A nanobody against an acyl carrier protein

Target, an acyl carrier protein from the Microgenomates group: MNTLNQLTPQEQRIIEIISSHFGLDKENVTPASDLVDDLNLQPLELVDLTETLNQKLDINLDTAEASQWKTILDIVHSVMENGDPIKIQANQVNE

Starting nanobody (VHH): QVQLQESGGGLVQAGGSLRLSCAASGNTSSNYARGWYRQAPGKEREFVAAISRHGAKFYADSVKGRFTISRDNAKNTVYLQMNSLKPEDTAVYYCASNHKKYWGQGTQVTVSS

Folding the sequences together gives this model.
């Protein structure tokens, strides 16, 4: 029941958006989850996710990056590199 | 329940152009990302280009600047404009939808040197 307690608020917010976008049970989505092998997500399916992340987090991910993602952690790192960590957390608070 | 049909392939000389089309039919009420893959003889299928449901475009490095993907949502059709074609572009080109991973039957593109 506490597997998500060890994630930063920013990481948890990003995983919630990903899980909601694909209709995944967020309890089964971890940073180590393999997009293809564990979640059955292919590069084509990740294209719309980048639009969702950019819109919800007010960032500008390079859509070319989606072809290089292998794990949930890769997506998290891309978001963190392209966003302000305080702004990502504040967006969750200011909703 | 989505059916995808490619057209527009053929034989062209290096430096030439082709435009591929991919028409979708069946249960297309959800608008998903669409894309193109290609497979040369003896090689694995590789990603070429994608377009999101809202029109964001995405290309493999090997085709950037030469290929352009577009979509006409009213016709449920995606296009791949291929310019400055090279012999290494020779392959069967498949269109794909990310909804349930539907694939077309493929269209042959052959670029002669």
């Amino acid at each position: 029941m506490n597997t998500l307690n060890q994630l930063t608020p920013q990481e948890q917010r990003i995983i919630e958006i990903i899980s909601s976008h694909f209709g995944l049970d967020k309890e089964n989505v971890t940073p180590a989850s393999d997009l293809v092998d564990d979640l059955n997500l292919q590069p084509l399916e990740l294209v719309d996710l980048t639009e969702t992340l950019n819109q919800k987090l007010d960032i500008n991910l390079d859509t070319a990056e989606a072809s290089q993602w292998k794990t949930i952690l890769d997506i998290v790192h891309s978001v963190m590199e392209n966003g302000d960590p305080i702004k990502i957390q504040a967006n969750q608070v200011n909703e | 329940q989505v059916q995808l049909q490619e057209s527009g392939g053929g034989l062209v000389q290096a430096g030439g152009s082709l435009r591929l089309s991919c028409a979708a039919s069946g249960n297309t009420s959800s608008n998903y990302a669409r894309g193109w893959y290609r497979q040369a003889p003896g090689k694995e299928r590789e990603f070429v280009a994608a377009i999101s449901r809202h029109g964001a475009k995405f290309y493999a490095d090997s085709v950037k600047g030469r290929f352009t993907i577009s979509r006409d949502n009213a016709k449920n059709t995606v296009y791949l404009q291929m310019n400055s074609l090279k012999p290494e572009d020779t392959a069967v080109y498949y269109c794909a939808s990310n909804h349930k991973k539907y694939w077309g039957q493929g269209t042959q593109v052959t670029v002669s040197s």

The site on the target comprised the helical residues F22, P43, L44, E45, V47, D48, T50, E51, N54, Q55, T63 and S67, and the loop residues N40, L41 and Q42. Numbering is sequential along each chain, with no antibody scheme applied. However plausible they seem, all structures and binding effects here are predictions, not measurements.

Each step was made on, and compared with, the best design so far, called the reference. The first reference was the starting nanobody, which could not be placed reliably on the target.

Step 1 made the replacement A33->Y in CDR1, and predicted binding was weaker. A methyl group became a large aromatic side chain, but neither version had a dependable position on the target, so contacts could not explain the loss. A33 was retained.

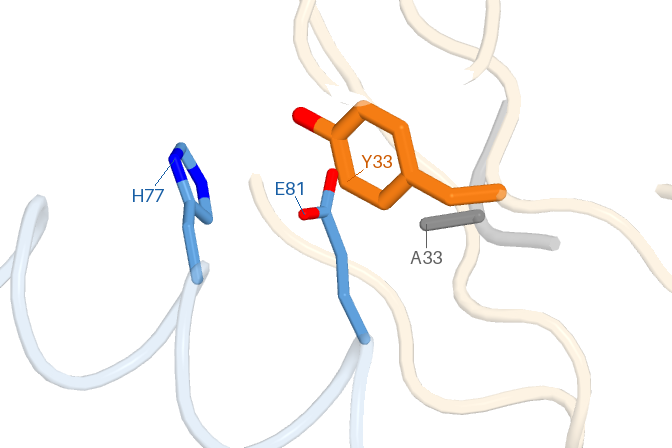
A33->Y with target H77 and E81, the old binder laid onto the new pose; in the close-ups, old side chains are gray, new ones orange and target residues blue. Dashes in these pictures mark polar contacts in a single prediction; a bond that most other predictions lack is treated as absent in the text.

Step 2 combined A50->V and I51->V in CDR2, with a negative predicted effect. One side chain grew and its neighbor shrank. The binding geometry remained uncertain and offered no explanation, and both replacements were dropped.

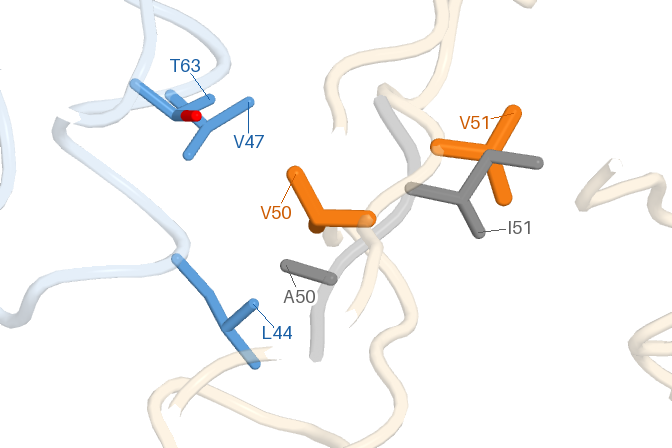
A50->V and I51->V with target L44, V47 and T63.

Step 3 paired R53->Q with F58->L, also in CDR2, for a predicted gain. The nanobody now took up a defined position. Its L58 rested against target P43, T63, A64, A66 and S67, while Q53 grazed target D48 and E51. Leucine plausibly suited this patch of small, mostly nonpolar side chains, although the two replacements could not be credited separately. This design became the reference.

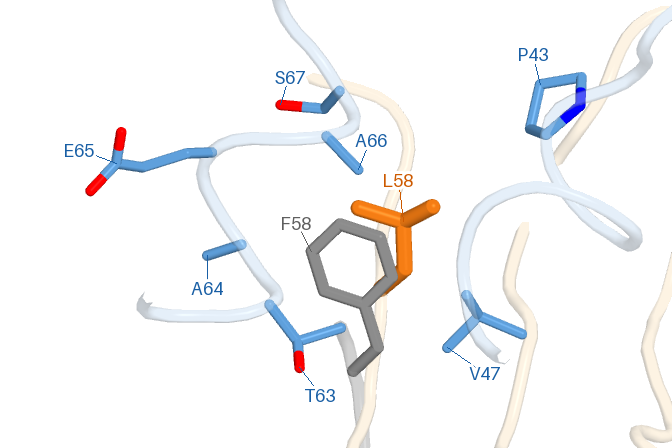
F58->L with target P43, V47, T63, A64, E65, A66 and S67.

In step 4, A96->V and N98->Y in CDR3 gave a large predicted loss. In the reference, binder A96 had lightly touched target L44, and N98 had lain against target E45. With both enlarged, the complex was no longer well defined, perhaps through crowding beside the target helix. Neither was kept.

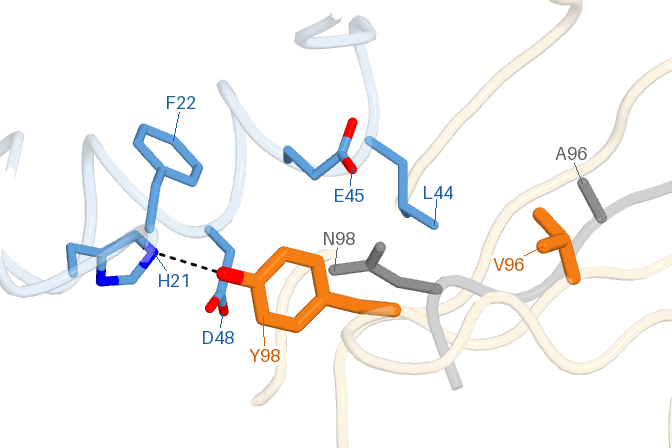
N98->Y and A96->V with target H21, F22, L44, E45 and D48.

Step 5 introduced A50->M, S52->R and Y59->F in CDR2, and predicted binding was much weaker. Binder A50 had fitted against target L44 and V47, S52 had met V47 and hydrogen-bonded to target E51, and Y59 had brushed target S67. The variant had no reliable placement. Arginine might seem a natural partner for glutamate, but it and methionine may have been too long for spaces that held serine and alanine. The reference stood.

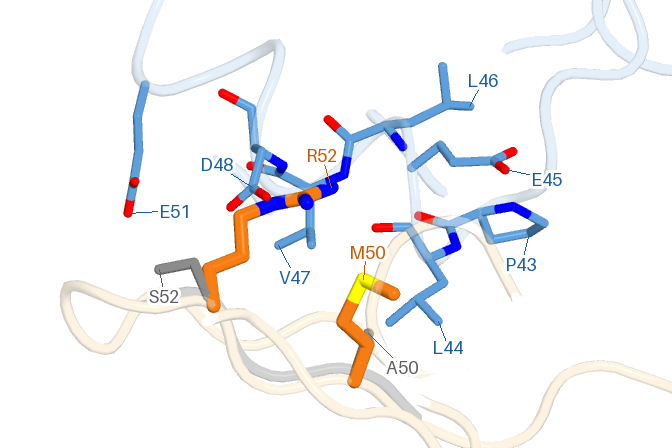
S52->R and A50->M with target P43, L44, E45, L46, V47, D48 and E51, the variant laid onto the earlier design's pose.

Step 6 tested A96->L alone, and the predicted effect was negative. The light contact between this CDR3 alanine and target L44 gave way to an uncertain complex. Together with step 4, this suggested little room for a larger side chain, even a hydrophobic one near a target leucine. Alanine stayed.

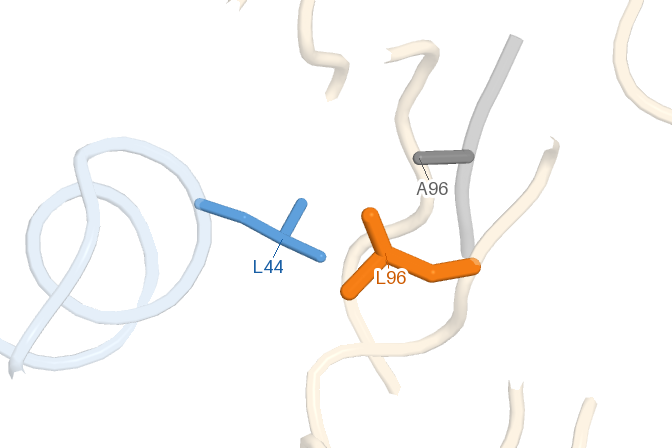
A96->L with target L44.

Step 7, G35->I at the end of CDR1, produced a large predicted loss. Binder G35 had also been just within reach of target L44, and with isoleucine the nanobody could not be positioned with confidence. The missing side chain of glycine probably left a hollow that the target leucine needed. G35 was retained.

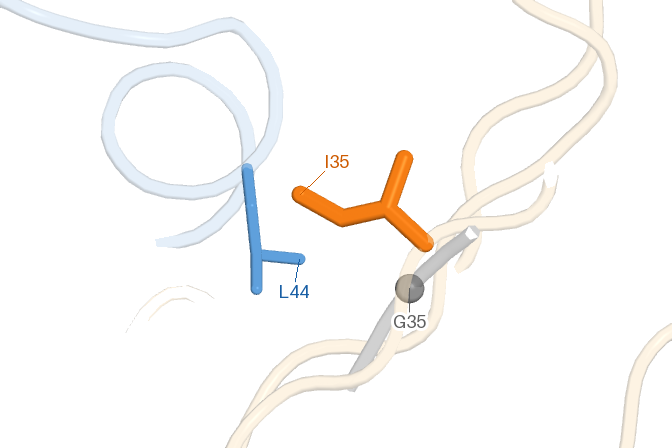
G35->I with target L44.

Step 8 brought together A33->S in CDR1 with A50->L and A56->G in CDR2; the predicted effect was strongly negative. Binder A33 had skimmed target L44, V47 and D48, A50 had sat against L44 and V47, and A56 against target T63. No dependable arrangement remained. Extra bulk at binder position 50 was again a suspect, but the other replacements could have contributed. All were discarded.

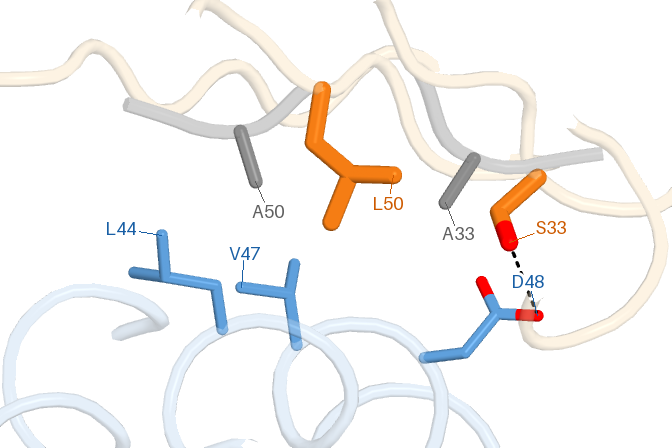
A50->L and A33->S with target L44, V47 and D48.

With N98->F and K101->R in CDR3, step 9 made predicted binding far weaker. Both original residues had engaged target E45, N98 by packing and K101 through a salt bridge, and the variant's position was uncertain. Arginine preserved the positive charge, so the aromatic ring at 98 seemed the likelier problem, as it may have been in step 4, though neither step isolated it. The reference was unchanged.

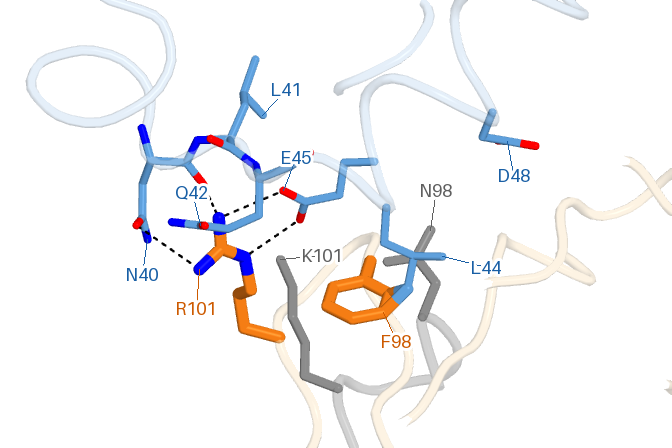
N98->F and K101->R with target N40, L41, Q42, L44, E45 and D48.

Step 10 made the single CDR2 replacement L58->E, at a large predicted loss. Leucine had covered target P43, T63, A64, A66 and S67, whereas the glutamate variant found no well-defined fit. That patch offered no positive partner, so burying a carboxylate there, on an already acidic target, was probably costly. L58 stayed.

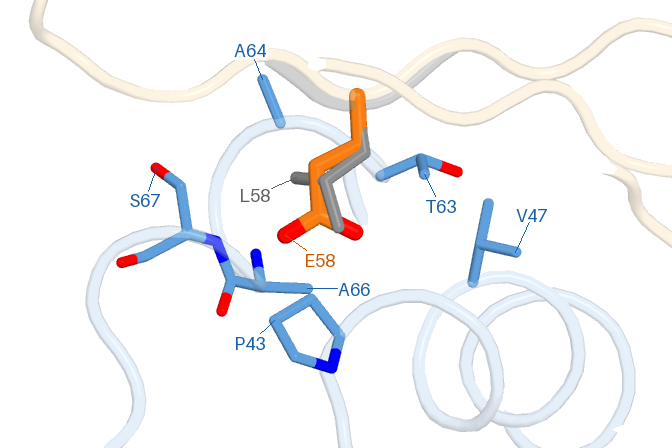
L58->E with target P43, V47, T63, A64, A66 and S67, the variant laid onto the earlier design's pose.

Step 11 combined Y32->G in CDR1 with A56->L and K57->T in CDR2, and predicted binding was stronger. Binder A56 had leaned on target T63, while L56 reached target T50 and E51. K57 had only brushed target T63 and A64, while T57 formed a backbone hydrogen bond to T63. G32 came lightly against target D48, where tyrosine had made no steady contact.

The rest of the interface shifted too. Binder H54 gained a backbone hydrogen bond to target E51, A33 settled against target L44, and L58 traded target A64 for V47. Framework Y37 lost its packing on L44 and its hydrogen bond to that residue's backbone. A closer seating of CDR2 may have outweighed these losses, but no single replacement could be credited. All three entered the reference.

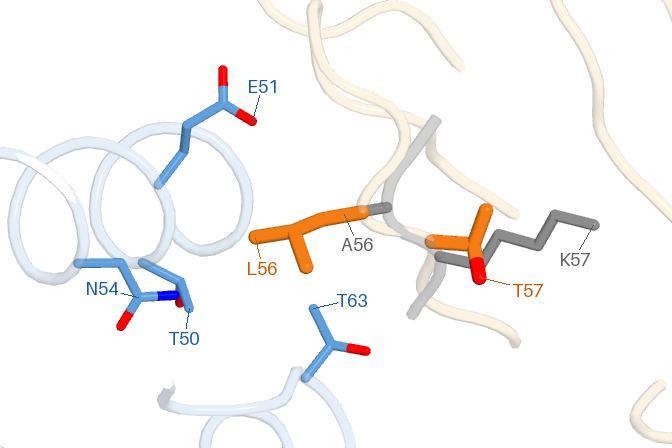
A56->L and K57->T with target T50, E51, N54 and T63.

In step 12, the predicted effect of L58->N was strongly negative. Asparagine lay against target V47 and T63 just as leucine had, so the contact partners did not explain the difference. The two residues are similar in size, and a polar amide was presumably a poor substitute for hydrocarbon here. This agreed with step 10, and leucine was kept.

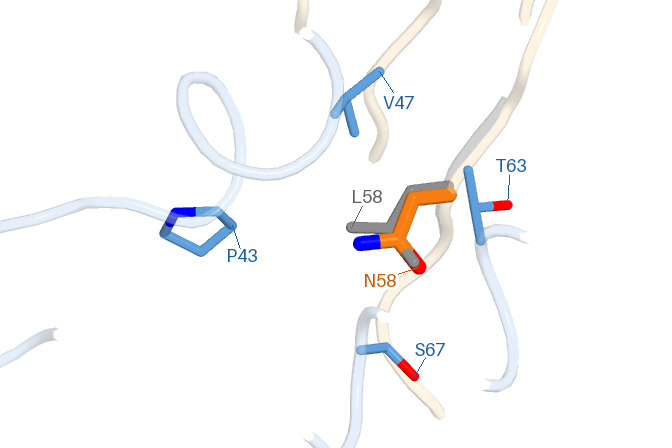
L58->N with target P43, V47, T63 and S67.

Step 13 applied R34->K in CDR1 with A50->I and L56->Y in CDR2, giving much weaker predicted binding. Binder R34 had been marginally in contact with target L44, A50 had nestled against L44 and V47, and L56 had covered target T50 and E51. The variant could not be placed reliably. Every enlargement of binder A50 had accompanied a predicted loss, although always alongside other replacements. The reference stood.

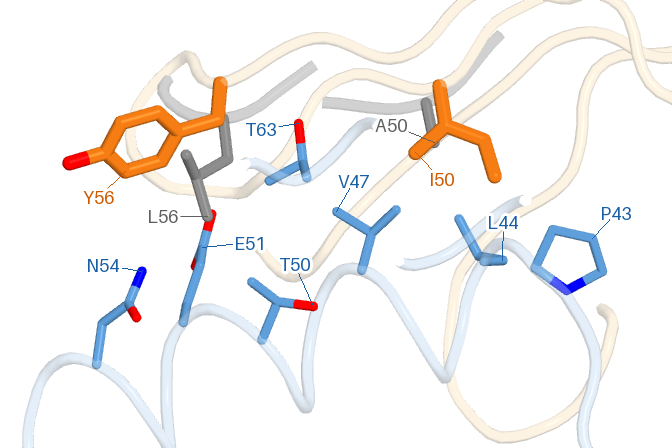
L56->Y and A50->I with target P43, L44, V47, T50, E51, N54 and T63.

Step 14, N98->P in CDR3, brought a predicted gain. Asparagine had contacted target L44, E45 and D48 and hydrogen-bonded to D48. Proline gave up that bond and the E45 contact but still lay against L44 and D48. Elsewhere, binder Y37 returned to target L44 as A33 left it, Q53 gained a backbone hydrogen bond to target E51, and H99 met target F22. The compact ring may have steadied the loop without the bulk of the aromatics tried earlier. P98 was carried forward.

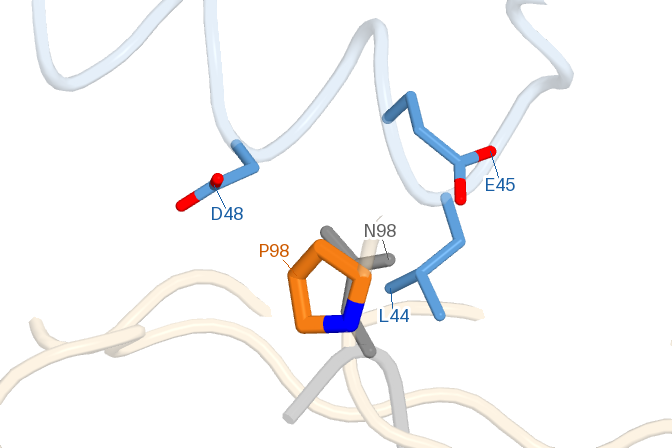
N98->P with target L44, E45 and D48.

Step 15 changed the neighboring CDR3 residue, H99->L, and the predicted effect was positive. Histidine had rested on target F22 and made a backbone hydrogen bond to target E45. Leucine preserved both and added packing against E45. A nonpolar side chain probably suited the phenyl ring and the glutamate's hydrocarbon stem better than imidazole did. This became the reference.

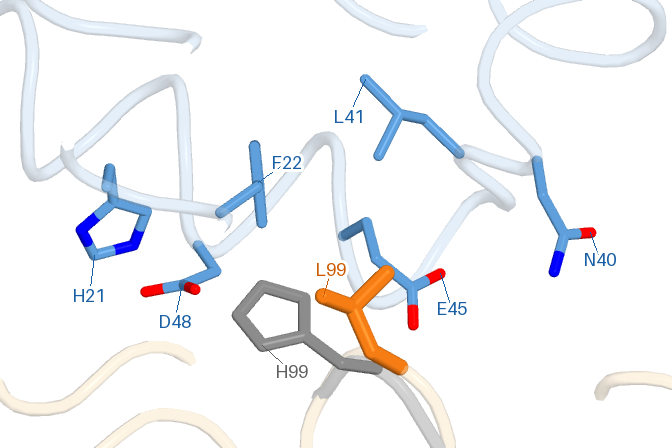
H99->L with target H21, F22, N40, L41, E45 and D48.

Step 16 paired A33->K in CDR1 with S52->I in CDR2, for a large predicted loss. Binder A33 had sat against target D48, and S52 had both touched and hydrogen-bonded to target E51. The variant had no trustworthy placement. Isoleucine removed the hydroxyl, and lysine may have been too large to benefit from the nearby aspartate. Neither was adopted.

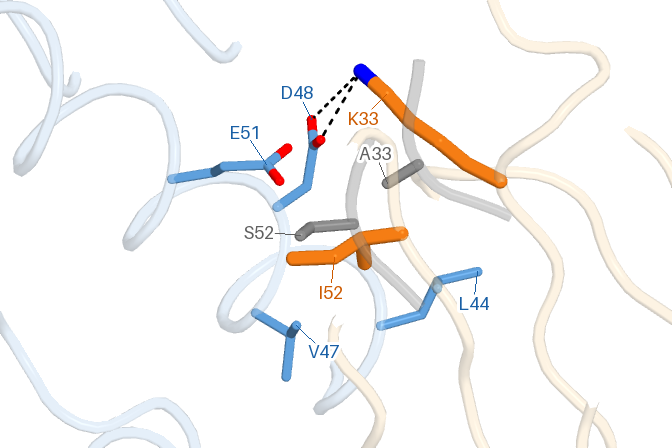
S52->I and A33->K with target L44, V47, D48 and E51.

Step 17, H54->Q in CDR2, left predicted binding essentially unchanged. Glutamine kept the backbone hydrogen bond and packing with target E51 but lacked histidine's additional hydrogen bonds to target E51 and Q55. Those extra bonds apparently added little, perhaps because water could replace them. The reference retained H54.

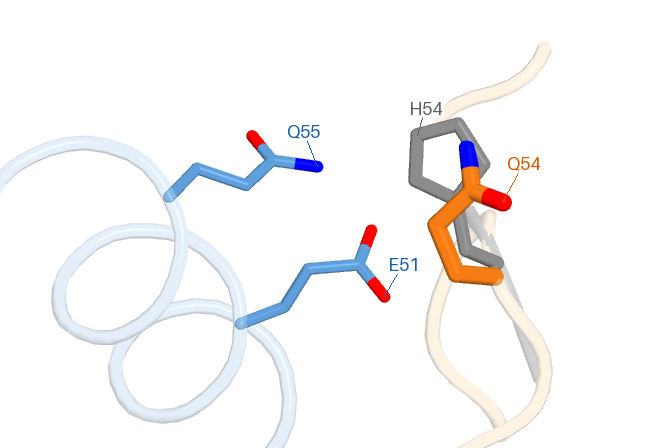
H54->Q with target E51 and Q55.

Step 18 combined G35->M in CDR1 with T57->Q in CDR2, and predicted binding was far weaker. Binder G35 had grazed target L44, and T57 had made the backbone hydrogen bond to target T63; the new complex was poorly defined. Filling the space at 35 was a likely cause, given step 7, though a contribution from Q57 could not be excluded. Both were dropped.

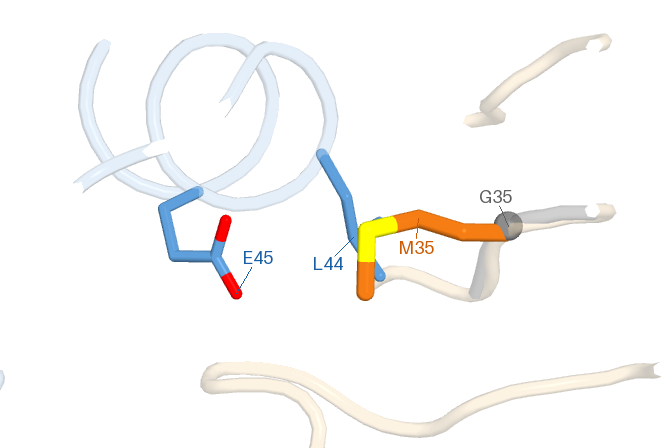
G35->M with target L44 and E45, the variant laid onto the earlier design's pose.

The best design overall was the reference from step 15, carrying Y32->G, R53->Q, A56->L, K57->T, F58->L, N98->P and H99->L. Its predicted binding was far stronger than that of the start, and its interface was modelled with confidence.

Final nanobody: QVQLQESGGGLVQAGGSLRLSCAASGNTSSNGARGWYRQAPGKEREFVAAISQHGLTLYADSVKGRFTISRDNAKNTVYLQMNSLKPEDTAVYYCASPLKKYWGQGTQVTVSS

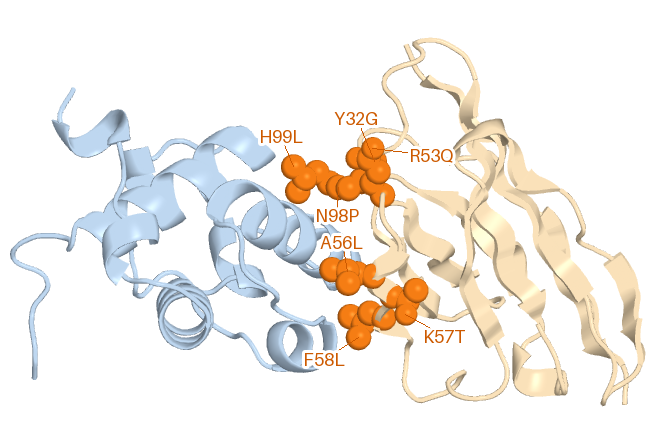
The whole final complex, with the target pale blue, the binder pale orange and side chains that differ from the start as orange spheres.

Taken together, the predictions favored a binder that left room for the target's hydrophobic P43, L44 and V47. Framework F47 and Y37 met target P43 and L44 respectively, and binder A50 met L44 and V47. Small residues were preferred nearby, with direct evidence for binder G35, A96 and A33, and evidence only from combined replacements for A50. Nonpolar side chains were favored around this center: binder L58 on target P43, V47, T63 and S67, compact P98 on target L44 and D48, and L99 on target F22 and E45. Binder L56, introduced as part of a group, covered target T50, E51 and T63.

The favored polar contacts relied largely on backbone hydrogen bonds, linking binder Q53 and H54 to target E51, T57 to target T63, and L99 to target E45. The small hydroxyl-bearing binder S52 also bonded to E51, while binder position 54 accepted histidine or glutamine. The predictions argued against added bulk around target L44, against glutamate or asparagine at binder position 58 and, less firmly, against aromatics at 98. Despite the target's acidity, no variant that placed a long basic residue at binder position 33 or 52 gave a predicted gain.